# Reading a nanobody interface with a FeoA-like protein

A site that mixes exposed hydrocarbon with unpaired polar groups poses a chemical problem: a binder has to cover the former while replacing the hydrogen bonds that water makes to the latter. The target, a ferrous iron transporter FeoA-like domain-containing protein from the Terrabacteria group, offered such a site, built from helices, strands and loops. All structures and binding outcomes described here were predicted by computation, and none was measured.

Target sequence: MPLTIAPIETDLTILKLTLTDEKLLKHLESLGFVSGASIKILARNKSGHIIQIQEGRLALDFDVSNHILVKW

Starting nanobody sequence: QVQLVESGGGLVQAGGSLRLSCAVSGRSVSTYSTGWFRQAPGKEREFVATILPRGGETLYADSVKGRFTISRDTAKNMVFLQMNSLKIEDTALYYCAVASSPHYVQFDSPGEYAYWGQGTQVTVSS

Structure prediction before any mutation:
Amino acid sequence: MPLTIAPIETDLTILKLTLTDEKLLKHLESLGFVSGASIKILARNKSGHIIQIQEGRLALDFDVSNHILVKW
Amino acid sequence: QVQLVESGGGLVQAGGSLRLSCAVSGRSVSTYSTGWFRQAPGKEREFVATILPRGGETLYADSVKGRFTISRDTAKNMVFLQMNSLKIEDTALYYCAVASSPHYVQFDSPGEYAYWGQGTQVTVSS
């Protein structure tokens, strides 16, 4: 399921990233966006998503968020 | 060419207020996140606040939440930091910075910001 429909304040597990931009994909992977990683949505707002991952907090726009597949 | 110029720093007594300004050229503050960081002597640069593109949502470090307010003027392409209830520990060189990507930012990490100003000194006395 895309991150854009996942529940907030819930421990989510990353399944995969479907981004086609190789630079962006590699960068997100370097920040810990890899299969099996645990993330949590702290807020969903007009600009996108605020998420917590083990290395810190990120703001993602909706386009990037839509390409992050998660389970819960 | 991307340039950021901070202003508004100075000497202020504890409990006082100060307003910092950041004039940004070469990148739109409505398209890229713009944030404030600070560096005290002998310490690493730390996150203070950021304002997200488009909707203008704001994010703060826990140490300044409720006392500092980040805002922007998109017409003038400027970002501001209103600092209230200042404490001695707020003494630092304050930098504004623009995120590398319009799509995402690890907003509390300095390495995620591509362009930086020269900084403006804020000194809080007792």

Numbering runs sequentially along each chain, without an antibody numbering scheme. In the starting model, the nanobody's CDR2 loop lay against the target's Asn45, Lys46 and Ser47. Its CDR3 loop made backbone hydrogen bonds along the target's Arg57 to Asp61 and reached the helical Leu24, His27 and Leu28. Each round made substitutions in the incumbent, the best nanobody so far, and compared the two by a computed score.

## 1. Round one: F107Q

Phe107 in CDR3 packed against the target's Ile50, Arg57 and Leu58, and shared a backbone hydrogen bond with Arg57. With glutamine there, the design was far inferior by the score. No reliable binding pose emerged, probably because a flexible amide could not cover this largely nonpolar strand surface as a ring did. The starting design stayed.

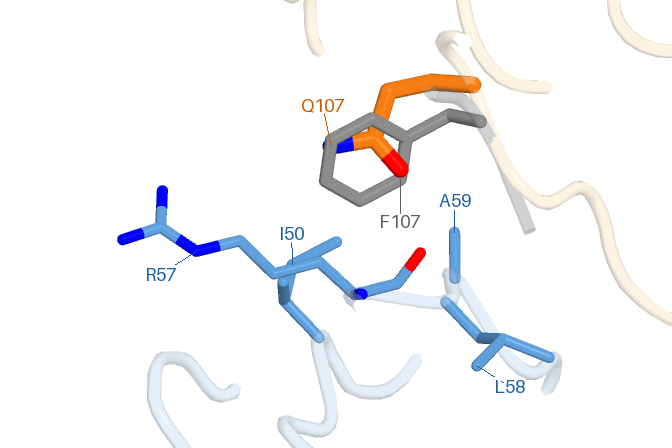
F107Q beside target Ile50, Arg57, Leu58 and Ala59, with the old side chain gray, the new one orange and target residues blue. The close-ups each come from a single predicted structure, whose polar contacts are dashed; the description keeps to bonds found in a majority of the models.

## 2. Round two: G55Q, Y104T and F107M

Gly55 in CDR2 made a backbone hydrogen bond to target Ser47. Tyr104 in CDR3 lay against the target's Leu24, His27, Leu28 and Leu60 and hydrogen-bonded to His27, while Phe107 covered the strands. The score placed this variant far below the incumbent, and its placement on the target was uncertain. Losing both aromatic rings was a plausible cause, though no substitution could be singled out.

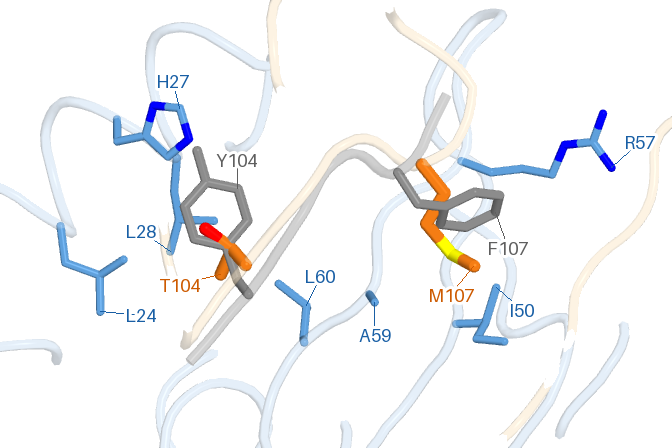
Y104T and F107M with target Leu24, His27, Leu28, Ile50, Arg57 and Leu60.

## 3. Round three: L52P and V105I

Leu52 in CDR2 rested on target Ser47 and Ala59, and Val105 in CDR3 paired its backbone with Ala59. The result was greatly inferior, with no dependable model of the complex. Proline restricts the backbone and lacks an amide hydrogen, so it may have distorted CDR2, but the two effects were not separated.

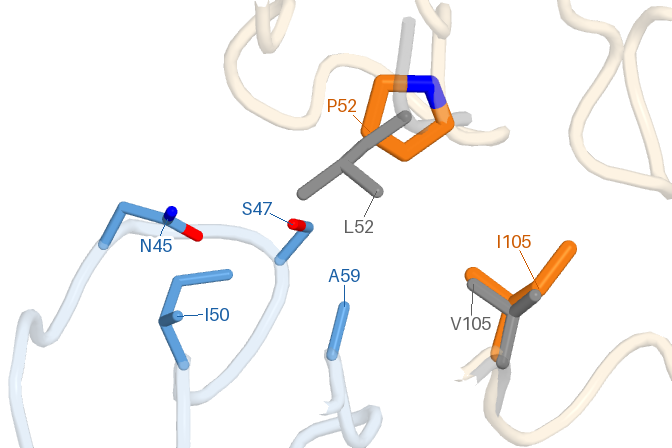
L52P and V105I near target Asn45, Ser47, Ile50 and Ala59.

## 4. Round four: F107W and E112D

Phe107 sat on the target's Ile50, Arg57 and Leu58, while Glu112 in CDR3 hydrogen-bonded to target His27. This pair proved superior by the score and became the incumbent.

Trp107 kept the packing partners and added Ala59, although the backbone bond to Arg57 was no longer seen. The shorter Asp112 only grazed His27, and the binder's Gln106 lost its packing on target Leu58. The broader indole ring seemed the likelier source of the gain, though this round alone could not establish that.

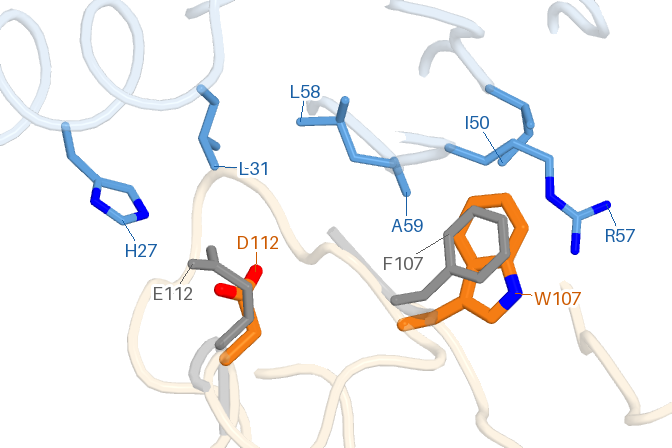
F107W and E112D with target His27, Leu31, Ile50, Arg57, Leu58 and Ala59.

## 5. Round five: L52I and G55Y

Leu52 touched target Ser47 and Ala59, and the backbone of Gly55 bonded to Ser47. Replacing both left the design far inferior to the incumbent. Ile52 reached only Ala59, and Tyr55 leaned on target Lys46. Both links to Ser47 had gone, suggesting that branching near the backbone, the loss of glycine's flexibility, or both had spoiled the fit of CDR2.

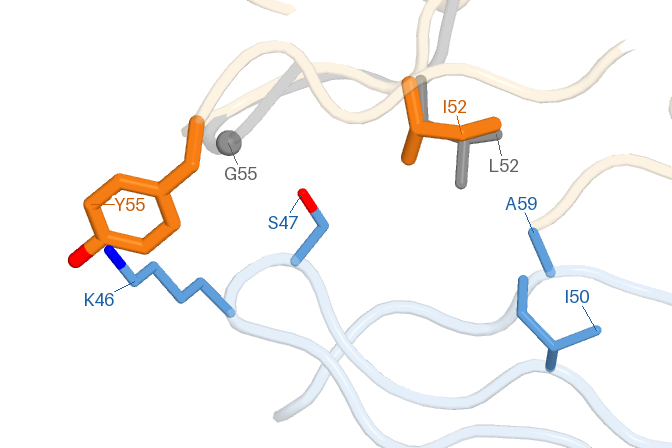
G55Y and L52I beside target Lys46, Ser47, Ile50 and Ala59.

## 6. Round six: Q106H

Gln106 in CDR3 now only brushed the target's Leu31 and the stretch from Glu55 to Leu58. By the score, histidine was inferior and was not kept. His106 packed on target Leu58, but the binder's Tyr104 lost its own contact with that leucine. The stiffer ring may simply have gained a contact at its neighbor's expense.

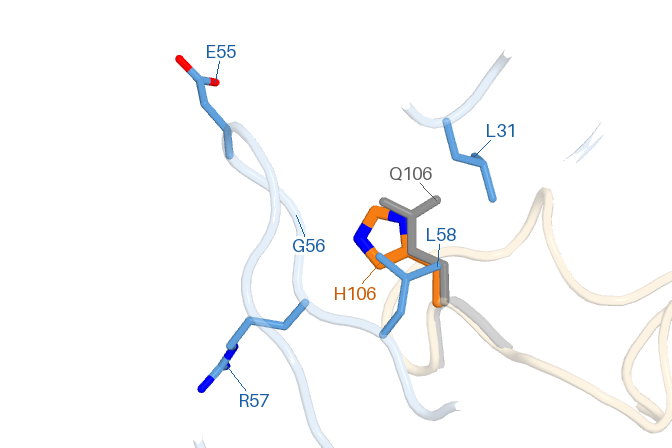
Q106H near target Leu31, Glu55, Gly56, Arg57 and Leu58.

## 7. Round seven: E57T and Y104N

The binder's Glu57, in CDR2, packed on target Asn45. Tyr104 contacted the target's Leu24, His27, Leu58 and Leu60, with a hydrogen bond to His27. The variant came out inferior.

Thr57 hydrogen-bonded to Asn45 and Ser47, and the binder's Arg54 gained a salt bridge with target Asp61, but Asn104 scarcely reached the leucines. The new polar contacts, which competed with water, probably did not repay the lost nonpolar burial.

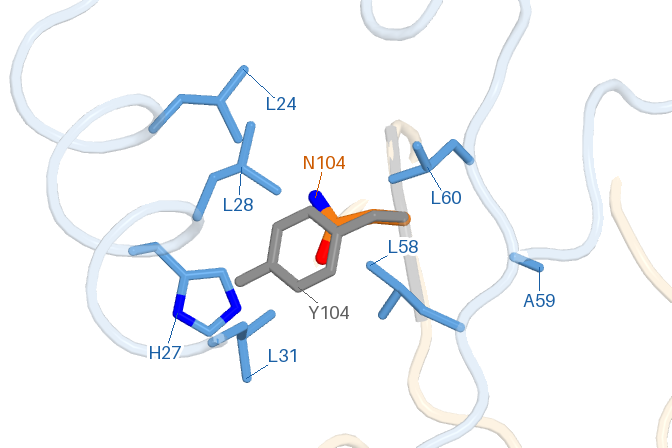
Y104N facing target Leu24, His27, Leu28, Leu31, Leu58 and Leu60.

## 8. Round eight: D112Q

Asp112 had only a marginal contact with target His27. The score judged glutamine superior, and this design took over as incumbent.

Gln112 itself merely skimmed target Leu31. The binder's Tyr104, however, gave up target Leu58 and packed against Leu28 and Leu31. The benefit may have been indirect, with a longer, uncharged neighbor letting the ring settle against the helical leucines.

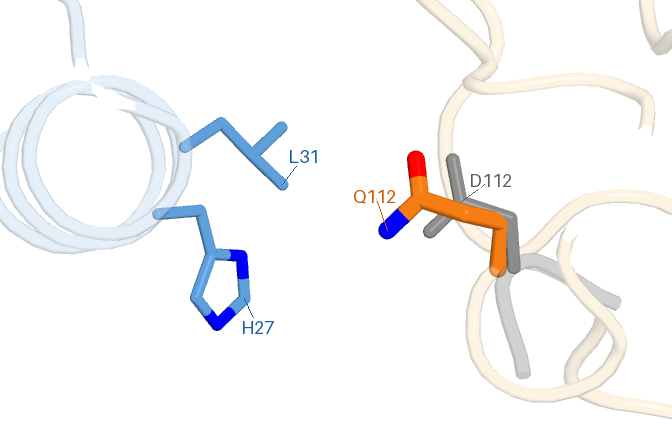
D112Q beside target His27 and Leu31.

## 9. Round nine: S101N and W107F

Ser101 in CDR3 lightly touched target Leu24, and Trp107 spanned the target's Ile50, Arg57, Leu58 and Ala59. Together the substitutions were far inferior by the score.

Asn101 remained at the fringe of Leu24, and Phe107 fell short of Ala59. The binder's His103 also lost its packing on Leu24, while its Glu57 picked up target Lys46. The smaller ring was the more obvious suspect.

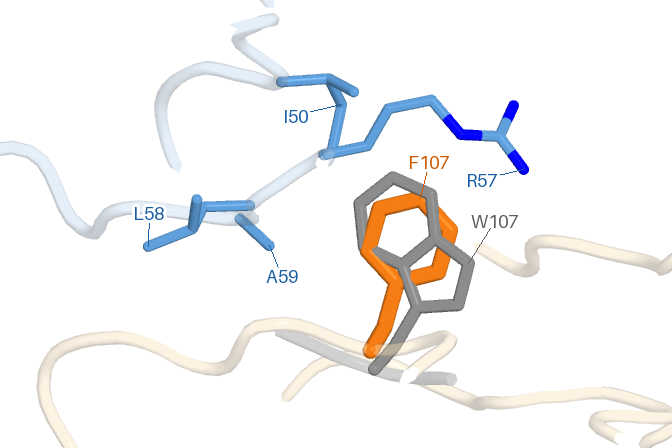
W107F against target Ile50, Arg57, Leu58 and Ala59.

## 10. Round ten: V105I and Q106N

Val105 paired its backbone with target Ala59, and in this incumbent Gln106 packed on target Leu58. The score rated the new design inferior. Ile105 preserved the backbone bond, but Asn106 made only glancing contact with target Arg57 and Leu58, and the binder's Tyr104 came off target Leu60. Looser packing around the strand probably accounted for the drop.

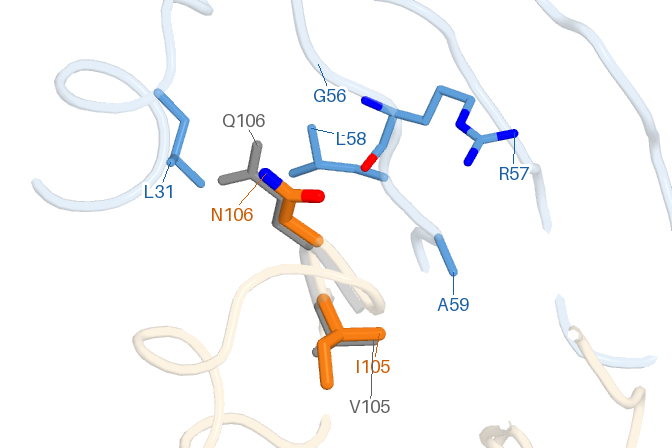
V105I and Q106N with target Leu31, Gly56, Arg57, Leu58 and Ala59.

## 11. Round eleven: Q106N

Here only Gln106, which rested on target Leu58, was replaced. The outcome was far inferior to the incumbent. Asn106 again hardly reached target Arg57 or Leu58. It carried the same amide on a chain one methylene shorter, so reach apparently mattered. Ile105 may have softened this loss in round ten, though the contacts did not show how.

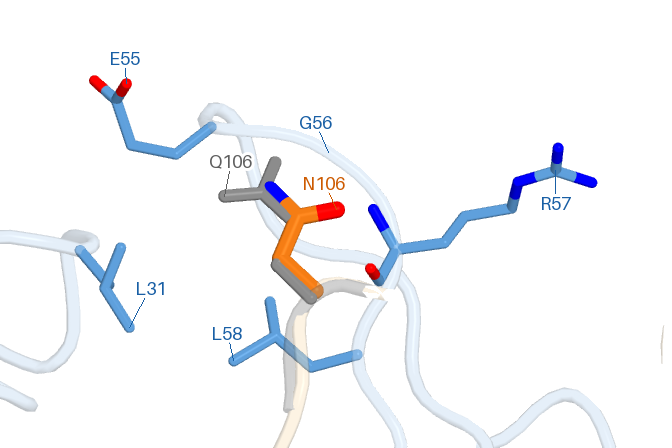
Q106N near target Leu31, Glu55, Gly56, Arg57 and Leu58.

## 12. Round twelve: W107F

Trp107, lying across the target's Ile50, Arg57, Leu58 and Ala59, was returned to phenylalanine on its own. That made the design far inferior by the score. Phe107 kept the other partners but lost Ala59. This isolated the value of tryptophan, most likely its larger flat surface, and was enough to explain round nine without blaming Asn101.

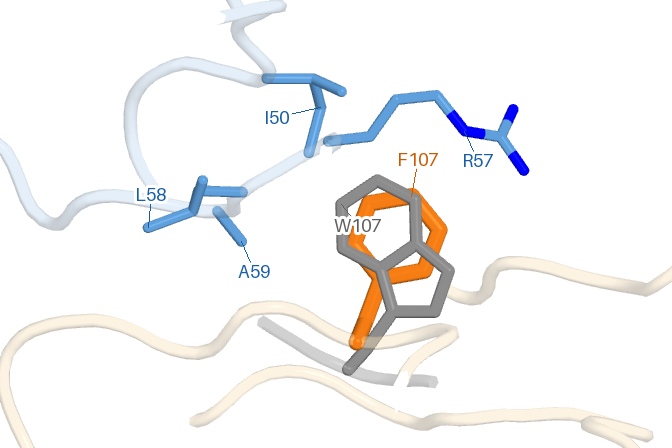
The single substitution W107F at target Ile50, Arg57, Leu58 and Ala59.

## 13. Round thirteen: Y104F and V105I

Tyr104 packed on the target's Leu24, His27, Leu28, Leu31 and Leu60 and hydrogen-bonded to His27, while Val105 bonded to the backbone of target Ala59. This combination was inferior, and the incumbent stood. Phe104 retained all the packing and Ile105 the backbone bond. The visible loss was the hydrogen bond from tyrosine's hydroxyl to His27, a plausible but unisolated cause.

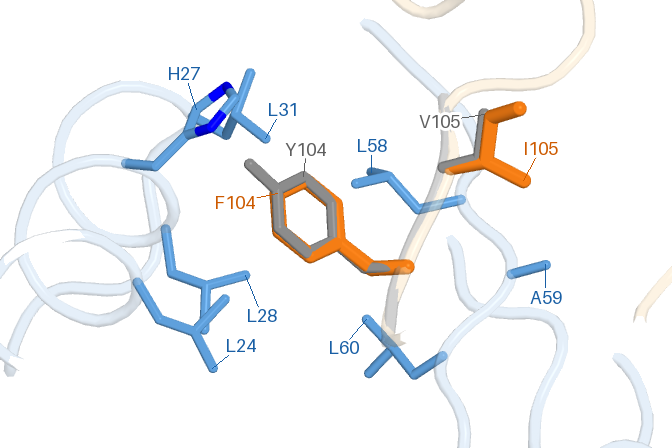
Y104F and V105I with target Leu24, His27, Leu28, Leu31, Ala59 and Leu60.

## 14. Round fourteen: L52K

Leu52 was tucked against target Ser47 and Ala59. Lysine yielded a vastly inferior design, for which no trustworthy pose was found. Burying a charge there would probably have been costly. Considering the proline and isoleucine variants too, the position seemed to need leucine's shape as well as its nonpolar character.

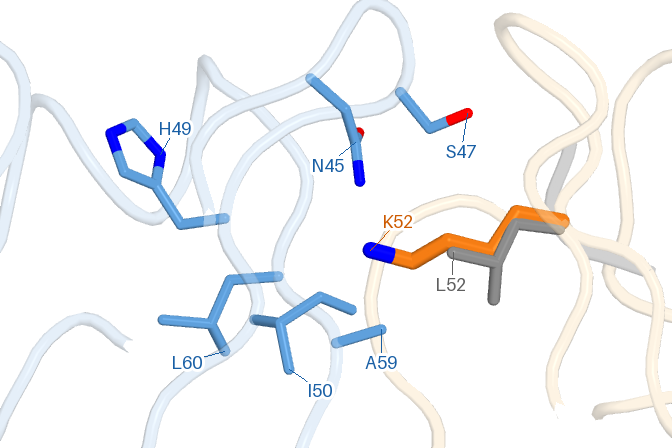
L52K laid onto the earlier design's pose, near target Asn45, Ser47, His49, Ile50, Ala59 and Leu60.

## 15. Round fifteen: V105I, Q106N and G111S

Val105 bonded to the backbone of target Ala59, Gln106 packed on target Leu58, and Gly111 in CDR3 had no persistent target contact. By the score, this set was far inferior.

Ile105 kept its bond, Asn106 again fell short, and Ser111 found no stable partner. The binder's Tyr104 lost target Leu60, while its Glu57 gained a backbone bond to target Ser47. Asn106 was a likely liability, but the contacts did not explain the steeper fall than in round ten.

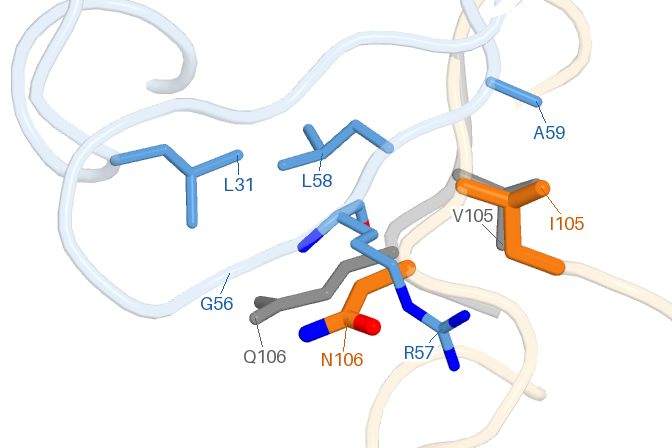
V105I and Q106N beside target Leu31, Gly56, Arg57, Leu58 and Ala59.

## 16. Round sixteen: L59G

The binder's Leu59, in CDR2, made only slight contact with target Ile50. Glycine there was far inferior, and the complex could not be modelled with confidence. So faint a contact did not explain the loss. The leucine may have supported the nanobody's own binding surface.

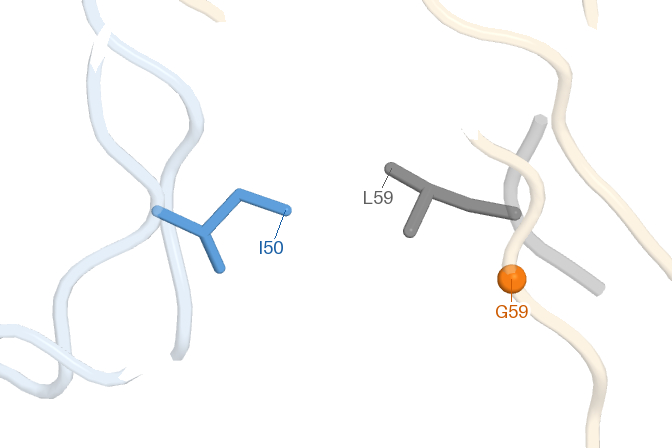
L59G next to target Ile50.

## 17. Round seventeen: R54G, Y104F and V105I

Arg54 in CDR2 formed a salt bridge with target Asp61. Tyr104 covered the target's leucine cluster and bonded to His27, and Val105 paired with target Ala59. The score found the variant inferior.

Gly54 made no lasting contact, while Phe104 and Ile105 behaved as in round thirteen. The binder's Glu57 gained a backbone bond to target Ser47. Since round thirteen was inferior with Arg54 present, the salt bridge's contribution remained unclear.

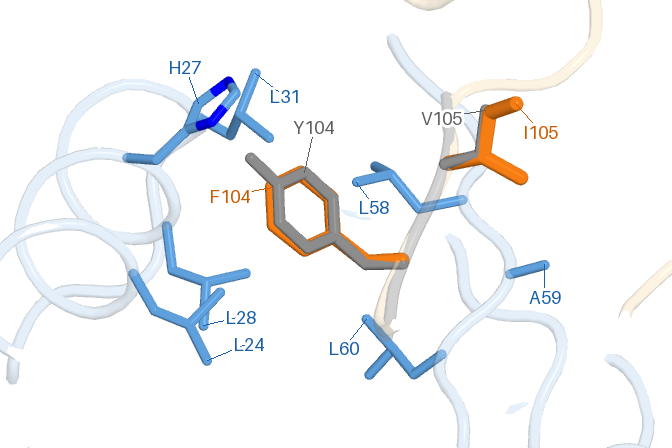
Y104F and V105I against target Leu24, His27, Leu28, Leu31, Ala59 and Leu60.

## 18. Round eighteen: S101N, Y104F and V105I

Ser101 only grazed target Leu24. Tyr104 still packed on the target's leucines and bonded to His27, and Val105 held the backbone of target Ala59. This design was superior by the score and replaced the incumbent.

Asn101 now packed on Leu24, Phe104 kept the ring's packing, and Ile105 kept the backbone bond. The binder's Gln112 gained a hydrogen bond to His27, perhaps standing in for the missing hydroxyl. Only S101N distinguished this design from that of round thirteen, so it made the difference in this background.

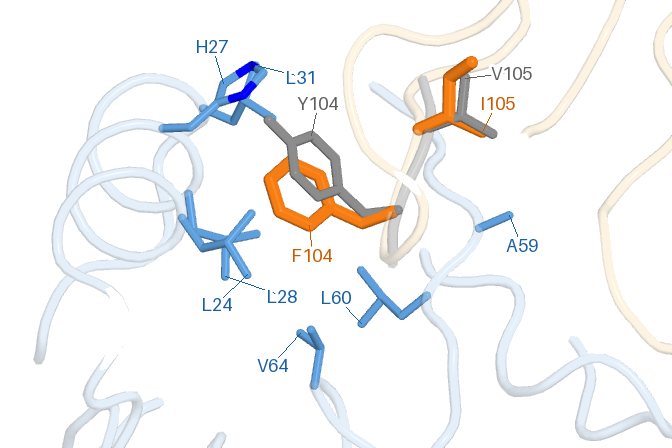
Y104F and V105I among target Leu24, His27, Leu28, Leu31, Ala59, Leu60 and Val64.

## 19. Round nineteen: L52T, E57G and F104H

The binder's Leu52 contacted target Ser47 and Ala59, its Glu57 lay on target Asn45, and Phe104 covered His27 and the target's leucine cluster. The replacements were far inferior by the score and gave no credible pose. Making two nonpolar contact residues more polar while trimming CDR2 probably removed too much packing, though the individual costs were unknown.

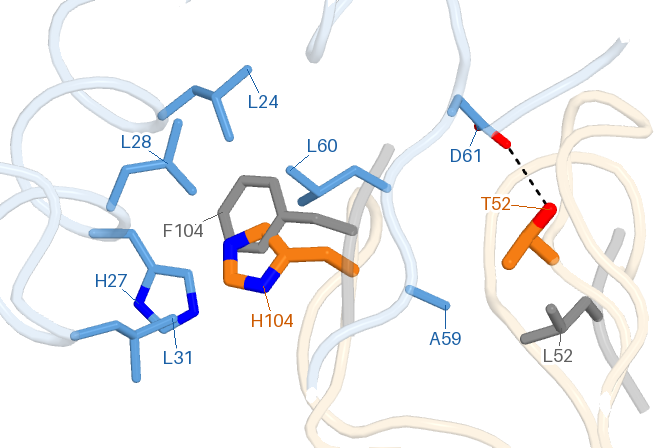
F104H and L52T with target Leu24, His27, Leu28, Leu31, Ala59, Leu60 and Asp61.

## What the predictions favored

The best design came from round eighteen. It carried S101N, Y104F, V105I, F107W and E112Q, was far superior to the start by the score, and had a confidently predicted interface.

Final nanobody sequence: QVQLVESGGGLVQAGGSLRLSCAVSGRSVSTYSTGWFRQAPGKEREFVATILPRGGETLYADSVKGRFTISRDTAKNMVFLQMNSLKIEDTALYYCAVASNPHFIQWDSPGQYAYWGQGTQVTVSS

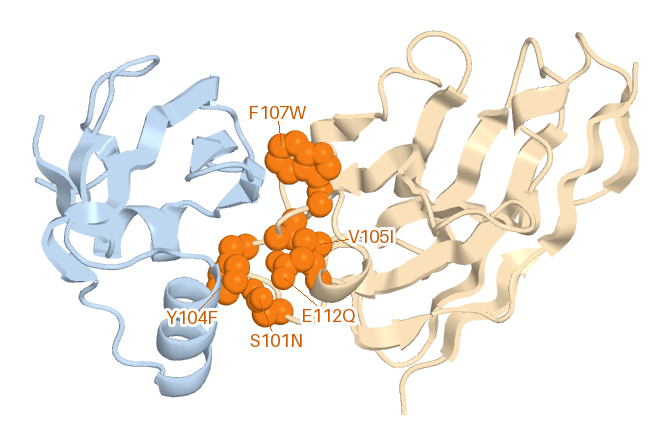
The whole final complex, with the target pale blue, the binder pale orange and the side chains that differ from the start as orange spheres.

The predictions favored two aromatic anchors in CDR3. Tryptophan at binder position 107 covered the target's Ile50, Arg57, Leu58 and Ala59. At 104, tyrosine, or phenylalanine in the company of Asn101, covered the target's Leu24, His27, Leu28, Leu31 and Leu60. Around these rings, the binder's His103 and Ile105 paired their backbones with target Asp61 and Ala59, and His103 also packed on target Leu24 and Val64. Neutral amides suited the margins, with Asn101 on Leu24, Gln112 bonded to His27, and glutamine preferred at 106.

In CDR2, the models favored keeping Leu52 against target Ser47 and Ala59, and keeping Leu59 despite its faint contact. The binder's Pro53 backbone and Glu57 held the target's loop at Ser47 and Asn45. The predictions argued against smaller or more polar residues at either anchor, a shorter side chain at 106, charge at 52 and glycine at 59.